Mutating a minibinder against a Nocardia AAA family ATPase

The target is an AAA family ATPase from Nocardia.

Target sequence: MIRHQRAAGTWWTSTVPSNRNRKISLPGDLSPRVIEVLDASAHSLAESGAIVICGLPASGKSTAATYLADRIGAPVFDKDGFAPGLEEAVMTRLTGDPFDRDSDVYRTVVSPHLYDGLVHAAFTVAAHHPVIIDAPLISFIRQAASSGSTLTEYLWTRSGLTPNAIVTTMWFDSANNDIRTRMLARGAARDVPKLTNWDTYESQVLDGGVRTAARAIVDIVVTN

Starting binder sequence: MNKEKLKKLAFKYSEDFFEKLRKKLKENENFKKIYSAAIKTIDKLLDDIVKDLKFTDEDLDKF

Predicted complex (target, then binder):
Amino acid sequence: MIRHQRAAGTWWTSTVPSNRNRKISLPGDLSPRVIEVLDASAHSLAESGAIVICGLPASGKSTAATYLADRIGAPVFDKDGFAPGLEEAVMTRLTGDPFDRDSDVYRTVVSPHLYDGLVHAAFTVAAHHPVIIDAPLISFIRQAASSGSTLTEYLWTRSGLTPNAIVTTMWFDSANNDIRTRMLARGAARDVPKLTNWDTYESQVLDGGVRTAARAIVDIVVTN
Amino acid sequence: MNKEKLKKLAFKYSEDFFEKLRKKLKENENFKKIYSAAIKTIDKLLDDIVKDLKFTDEDLDKF
Repeated sequence: MIRHQRAAGTWWTSTVPSNRNRKISLPGDLSPRVIEVLDASAHSLAESGAIVICGLPASGKSTAATYLADRIGAPVFDKDGFAPGLEEAVMTRLTGDPFDRDSDVYRTVVSPHLYDGLVHAAFTVAAHHPVIIDAPLISFIRQAASSGSTLTEYLWTRSGLTPNAIVTTMWFDSANNDIRTRMLARGAARDVPKLTNWDTYESQVLDGGVRTAARAIVDIVVTN
Repeated sequence: MNKEKLKKLAFKYSEDFFEKLRKKLKENENFKKIYSAAIKTIDKLLDDIVKDLKFTDEDLDKF
């Protein structure tokens, strides 16, 4: 087939005057290989169901969620956007800092309830419309793995709903140096303590076993 | 406990999210059912937090 010479315009061509880059470039760090995986998963999410994108901070999960949501017209149920005003109001009452995400009461009470609500709302919608869930889910991943559950099984149990939609789980798996590079580039204030104490963060969090747990219980591991 | 006040506070604090959700779902034939159910999840979320943290009515009045 001579498609590359002339008809290459249907997939890859340089015959269009506009300076279109044949390499698919997305904002952030999504490679063509990652895009291929996301596109395949979007195809399987016909008129209902959920794709759950989880990973460590700066793993690229939110970029992937935005890409998928735009491609398929799905709402994104993201942890940070779900109920930020409620989260801030509660934490102001409890610790005086609306942005406290590191206290014991946040990690053991507030955050688990927020994730339970996020998952329940998303799975309720997923029965009738495709959805994307964008959440780290580190604690849920550890708990699911330790109880011998897949992440999908664990999330259905947490939701309190009878499974009635296809749920695909993805772990965005990034090398420690790639995570560090992305944190430095985005300059978020919440990352400063991690970057300042990188060796501790790396040994206790990045190398603390969550990758092994996630790889064992998610449907798809995406190297980003 | 004033559940109606709690529902209004919970929705107020999630309003931007639910507006985006409404825009994505408004053409779905099941819109009212799934949108209403998602709002009830926020009600339950607030109830669970209040219960677990043992917030009193006095605490709730300060929100």

Every structure here is computed, and every outcome comes from comparing predicted complexes rather than from measurement.

1. Problem: Is the L25Y, I34Y, L45V candidate predicted to bind better than, worse than, or the same as the starting binder? Solution: Far worse. On binder helix 1, Tyr25 leaves target Val125 and His129 for Ala74 and Pro75, which binder Lys24 no longer touches. On helix 2, Tyr34 adds a hydrogen bond to target His128, while the shorter Val45 loses target Leu86. Binder Asn28 also loses its hydrogen bond to the target's His128 backbone. No single mutation can be blamed, and the starting binder remains the parent sequence.

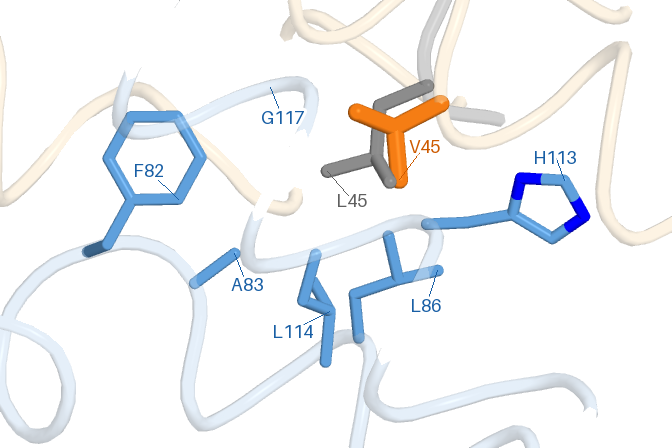
L45V near target Leu86, His113 and Leu114, with the old side chain gray, the new one orange and target residues blue. Throughout, dashed lines are the polar contacts of just the one model drawn; the discussion ignores those that don't recur across predictions.

2. Problem: True or false: L53G strengthens predicted binding. Solution: True, modelled binding improves. Leu53, on binder helix 2, rests against target Leu94 and Val109, which glycine hardly reaches. Elsewhere, binder Ile34 gains target Val125 and binder Ile49 gains target Val110, though binder Thr41 loses target His120. Removing the side chain may let the helix settle closer to those nonpolar valines. L53G joins the parent sequence.

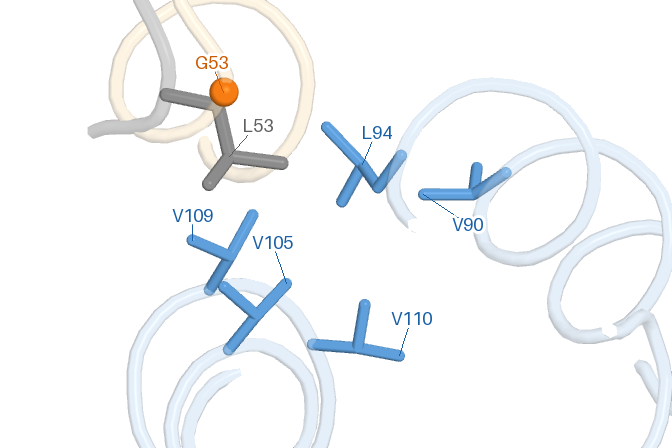
L53G near target Leu94, Val109 and Val110.

3. Problem: Is predicted binding enhanced by K62W? Solution: No, it is essentially unaltered. Lys62, on binder helix 3, holds a positive charge near the target's positive Arg93. Tryptophan removes that charge and lies against the arginine, so the repulsion seems to cost little. Lysine stays.

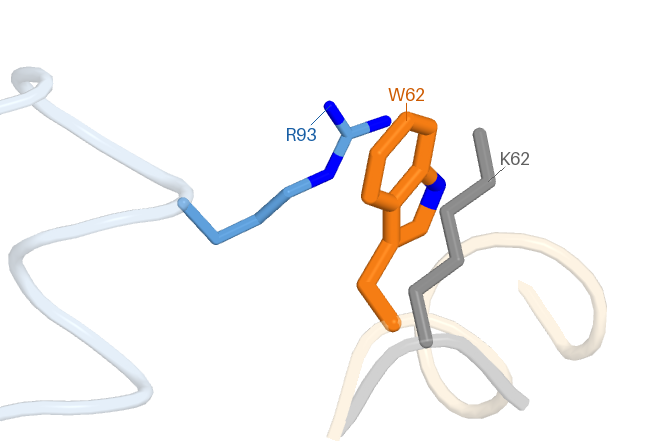
K62W beside target Arg93.

4. Problem: With F17Y, L25E and K62L, is modelled binding better, worse, or the same as for the parent sequence? Solution: Far worse. Phe17, on binder helix 1, meets target Phe77 and Phe82, but Tyr17 touches target Met1 and Gly81 instead, and the whole binder shifts. Its Glu25 finds no lasting contact, while its Leu62 leans on target Arg93. A hydroxyl and a charge plausibly suit nonpolar sites poorly, though their effects cannot be separated. None is kept.

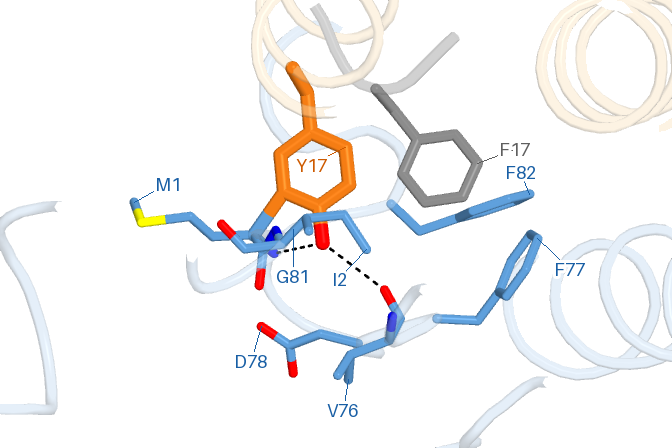
F17Y among target Met1, Phe77, Gly81 and Phe82.

5. Problem: True or false: Y13L, I34L and F55L together strengthen computed binding. Solution: True, binding is predicted to improve. Leu13, on binder helix 1, still covers target Gly85, Leu86 and Ala89, and binder Leu34 still meets target Val125 and His128. Leu55, in the binder loop after helix 2, keeps target Val90 and Leu94 but gives up Arg93. Binder Asn28 gains a hydrogen bond to target His129, binder Thr41 regains target His120, and binder Asp52 loses target Val109. The leucines may fit these largely nonpolar patches more snugly, but the credit belongs to the set. All three join the parent sequence.

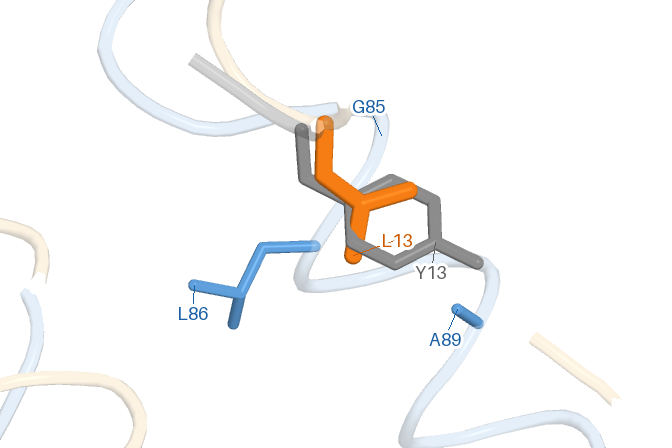
Y13L beside target Gly85, Leu86 and Ala89.

6. Problem: Is expected binding enhanced by F17M, K24R and T41N? Solution: No, it is greatly diminished. The binder cannot be placed reliably, so its new contacts are unknown. In the parent sequence, Phe17 meets the two target phenylalanines, Lys24 on helix 1 lies along target Ala74 and Pro75, and Thr41 on helix 2 fits against target Gly117, His120 and Ala121. Disturbing any of these could be responsible, and the candidate is dropped.

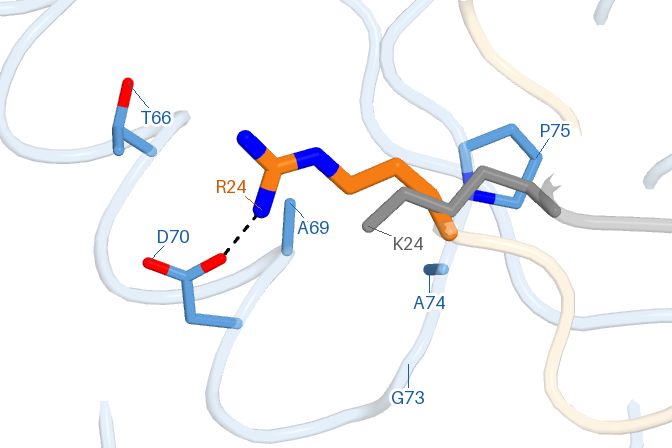
K24R near target Asp70, Ala74 and Pro75.

7. Problem: Does L45M leave predicted binding better, worse, or the same? Solution: About the same. Binder Met45 keeps leucine's contacts with target Phe82, His113 and Leu114, but loses Leu86. A flexible nonpolar chain of similar size appears to be an adequate substitute. The parent sequence keeps leucine.

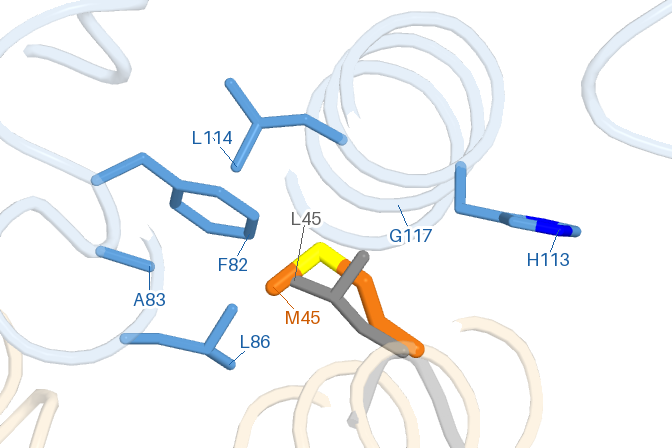
L45M among target Phe82, Leu86, His113 and Leu114.

8. Problem: True or false: F63M strengthens modelled binding. Solution: False; it is essentially unchanged. At the binder's last position, methionine touches target Ala89, Val90 and Arg93 just as phenylalanine does, which suggests that this patch needs no aromatic ring. A backbone hydrogen bond appears between binder Leu13 and target Leu86 without evident benefit. The mutation is not carried forward.

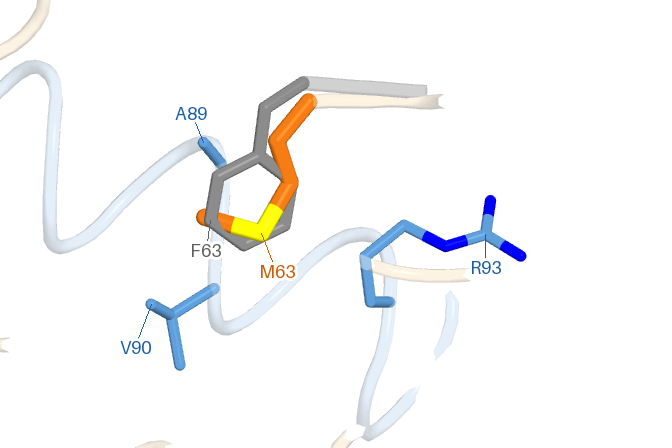
F63M beside target Ala89, Val90 and Arg93.

9. Problem: Is computed binding enhanced by L25H? Solution: No, it is sharply diminished. Binder Leu25 bridges target Pro75, Val125 and His129, whereas histidine reaches only target Ala74 and Pro75. Binder Lys24 loses that same pair, and binder Asn28 loses its bond to the target's His128 backbone. This echoes Tyr25 in the first candidate, now with the position isolated. A flat ring bearing polar atoms probably cannot fill the niche that leucine occupies. Leucine stays.

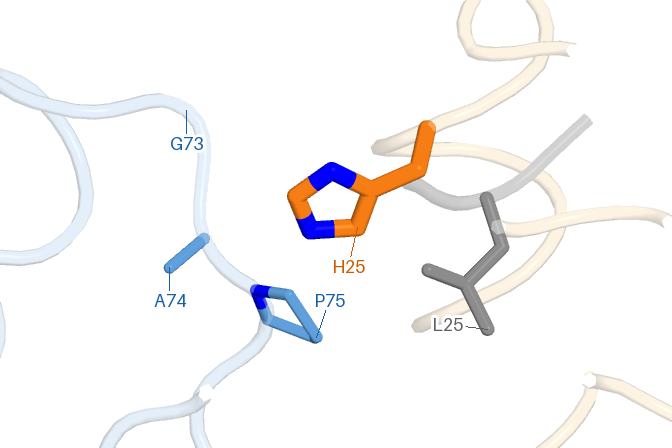
L25H near target Gly73, Ala74 and Pro75, with the old binder laid onto the new pose.

10. Problem: Is the L21F candidate expected to bind better than, worse than, or the same as the parent sequence? Solution: About the same. Leu21, on binder helix 1, touches target Pro75 and Phe77. Phenylalanine keeps the latter and trades the proline for target Val125. Binder Leu34 gains target Thr124, while binder Asn28 loses its bond to target His129. The exchanges seem to balance, and the parent sequence stands.

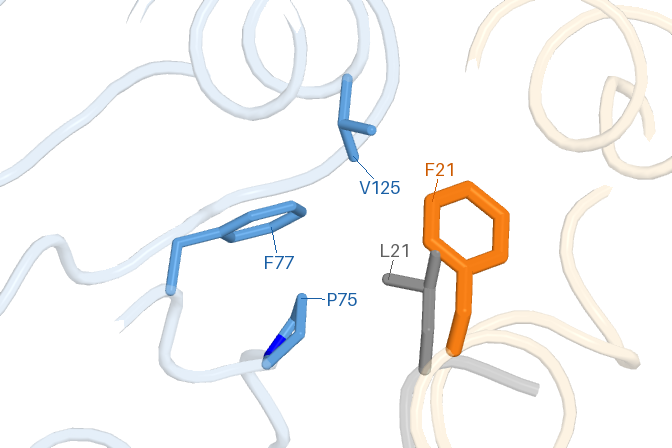
L21F among target Pro75, Phe77 and Val125.

11. Problem: True or false: F17I, N30G and K33R together strengthen predicted binding. Solution: False; it gets much weaker. No dependable arrangement of the complex emerges, leaving only the old contacts as clues. The binder loses the ring facing target Phe77 and Phe82, along with its Asn30 side chain, which rests on target His128 from the loop after helix 1. Its Lys33, on helix 2, only grazes that histidine. The missing ring is a plausible but unproven cause, and all three mutations are discarded.

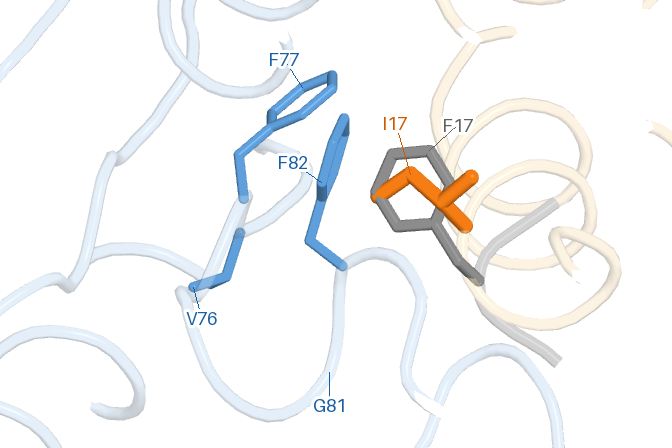
F17I near target Phe77, Gly81 and Phe82.

12. Problem: Is modelled binding enhanced by L21V? Solution: No, it is greatly diminished. Binder Val21 still touches target Phe77 but loses Pro75 and, unlike phenylalanine, gains no replacement. Binder Asn28 now touches target His129 without a hydrogen bond, and binder Asn30 leaves target His128. Since leucine and phenylalanine both serve, valine is probably too short. It is not kept.

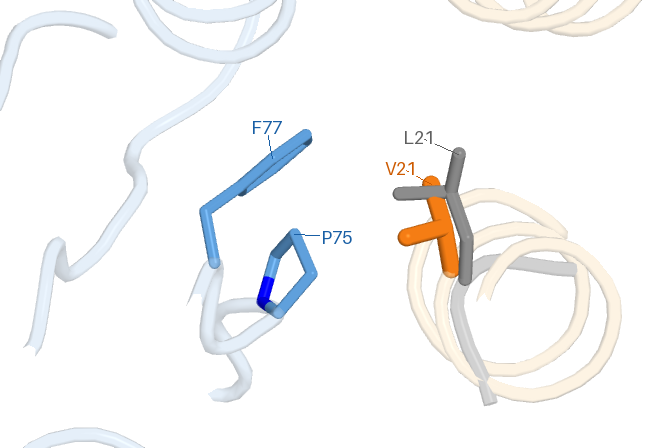
L21V beside target Pro75 and Phe77.

13. Problem: Do K24N, K33Y and I49V make computed binding better, worse, or the same? Solution: Far worse. The mutations shorten binder Lys24, which lies along target Ala74 and Pro75, and binder Ile49, which reaches target Val90, Val110 and His113 from helix 2. They also put a bulky ring at binder position 33. Lost packing may matter, but the predicted placement is too uncertain for contacts to explain the result. The parent sequence stands.

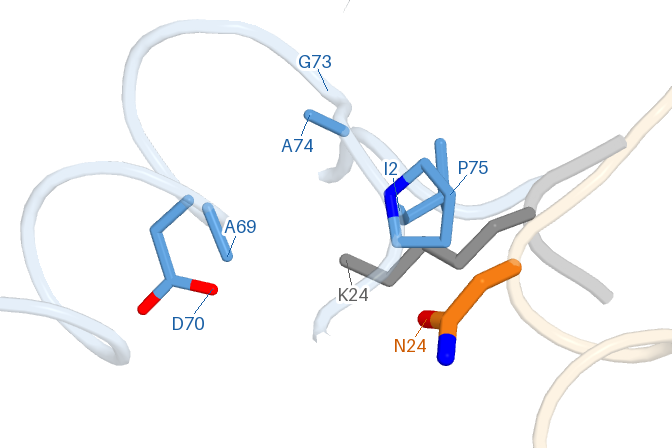
K24N near target Gly73, Ala74 and Pro75.

14. Problem: True or false: L25T, N30Y and K33Q together strengthen expected binding. Solution: False; binding is predicted to weaken greatly. Binder Thr25, smaller and more polar than leucine, has no stable hold on the target. Binder Tyr30 moves from target His128 to His129, while binder Gln33 settles against target His128. Binder Asn28 loses its hydrogen bonds to both residues. Losing Leu25 may again be costly, though the other mutations could contribute. None is retained.

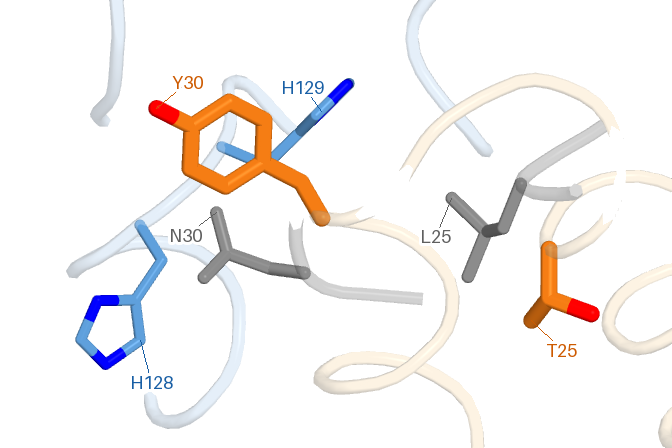
L25T and N30Y near target His128 and His129, with the old binder laid onto the new pose.

15. Problem: Is predicted binding enhanced by K24Y, N30K and K62H? Solution: No, it is much diminished. Binder Tyr24 adds target Gly73 to the old contacts, binder Lys30 still touches target His128, and binder His62 meets target Arg93 without lysine's like charge. The losses lie elsewhere: binder Leu25 leaves target Val125, and binder Asn28 loses its bonds to target His128 and His129. This hints at a disturbance around the end of helix 1, without singling out a mutation. The candidate is set aside.

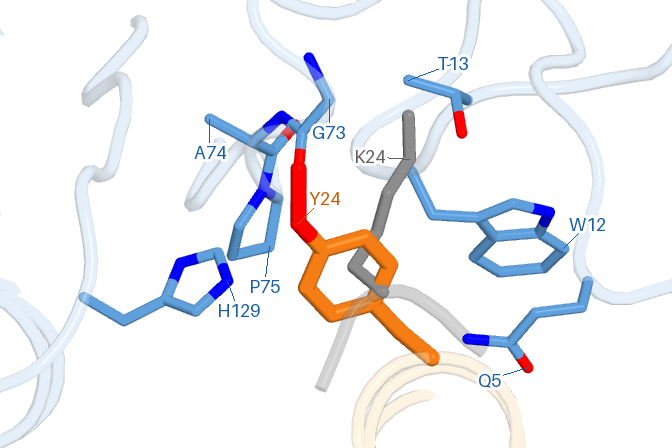
K24Y near target Gly73, Ala74, Pro75 and His129.

16. Problem: Is the F17I, L21F, D52A candidate predicted to bind better than, worse than, or the same as the parent sequence? Solution: Far worse. No trustworthy complex is found. Isoleucine removes the ring facing target Phe77 and Phe82, and alanine cannot make the hydrogen bond from Asp52, on binder helix 2, to target His113. Because L21F alone is tolerated, suspicion falls on the other two or on the combination. None is adopted.

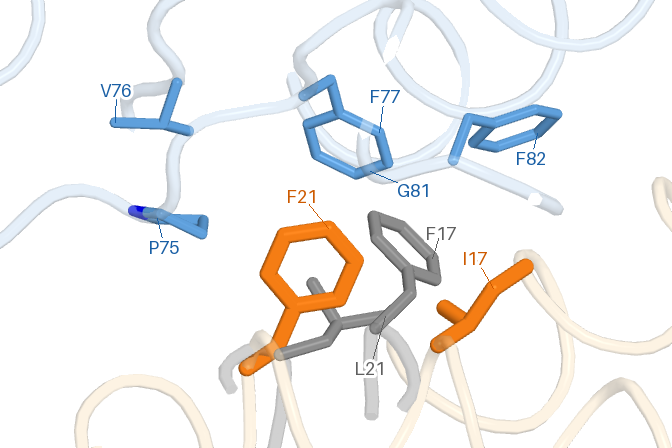
F17I and L21F near target Pro75, Phe77 and Phe82.

The best design carries Y13L, I34L, L53G and F55L, and is predicted to bind far better than the start, in a confidently modelled complex.

Final sequence: MNKEKLKKLAFKLSEDFFEKLRKKLKENENFKKLYSAAIKTIDKLLDDIVKDGKLTDEDLDKF

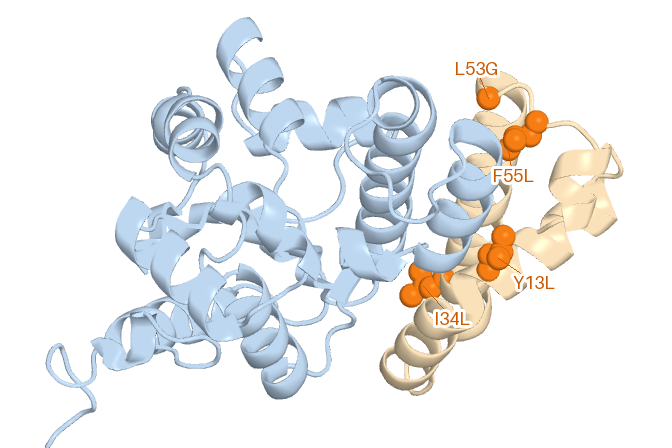
The whole final complex, with the target pale blue, the binder pale orange and side chains that differ from the start as orange spheres.

The predictions favor a largely nonpolar binding face. On binder helix 1, they favor leucine at 25 between target Pro75, Val125 and His129, and leucine or phenylalanine at 21 against target Phe77. Binder Phe17, against target Phe77 and Phe82, also appears important, although it is never mutated alone. On helix 2, the binder covers the region of target His113 with Ile49 and with leucine or methionine at 45. Glycine is preferred to leucine at binder position 53, and leucines at 13, 34 and 55 are favored as a group. Binder positions 62 and 63, near target Arg93, allow some latitude.

The predictions weigh against a short side chain at binder position 21, polar or ring-bearing replacements at 25, and combinations that replace Phe17. They also favor preserving the hydrogen bond from binder Asn28 to the target's His128 backbone, whose loss repeatedly accompanies much weaker modelled binding.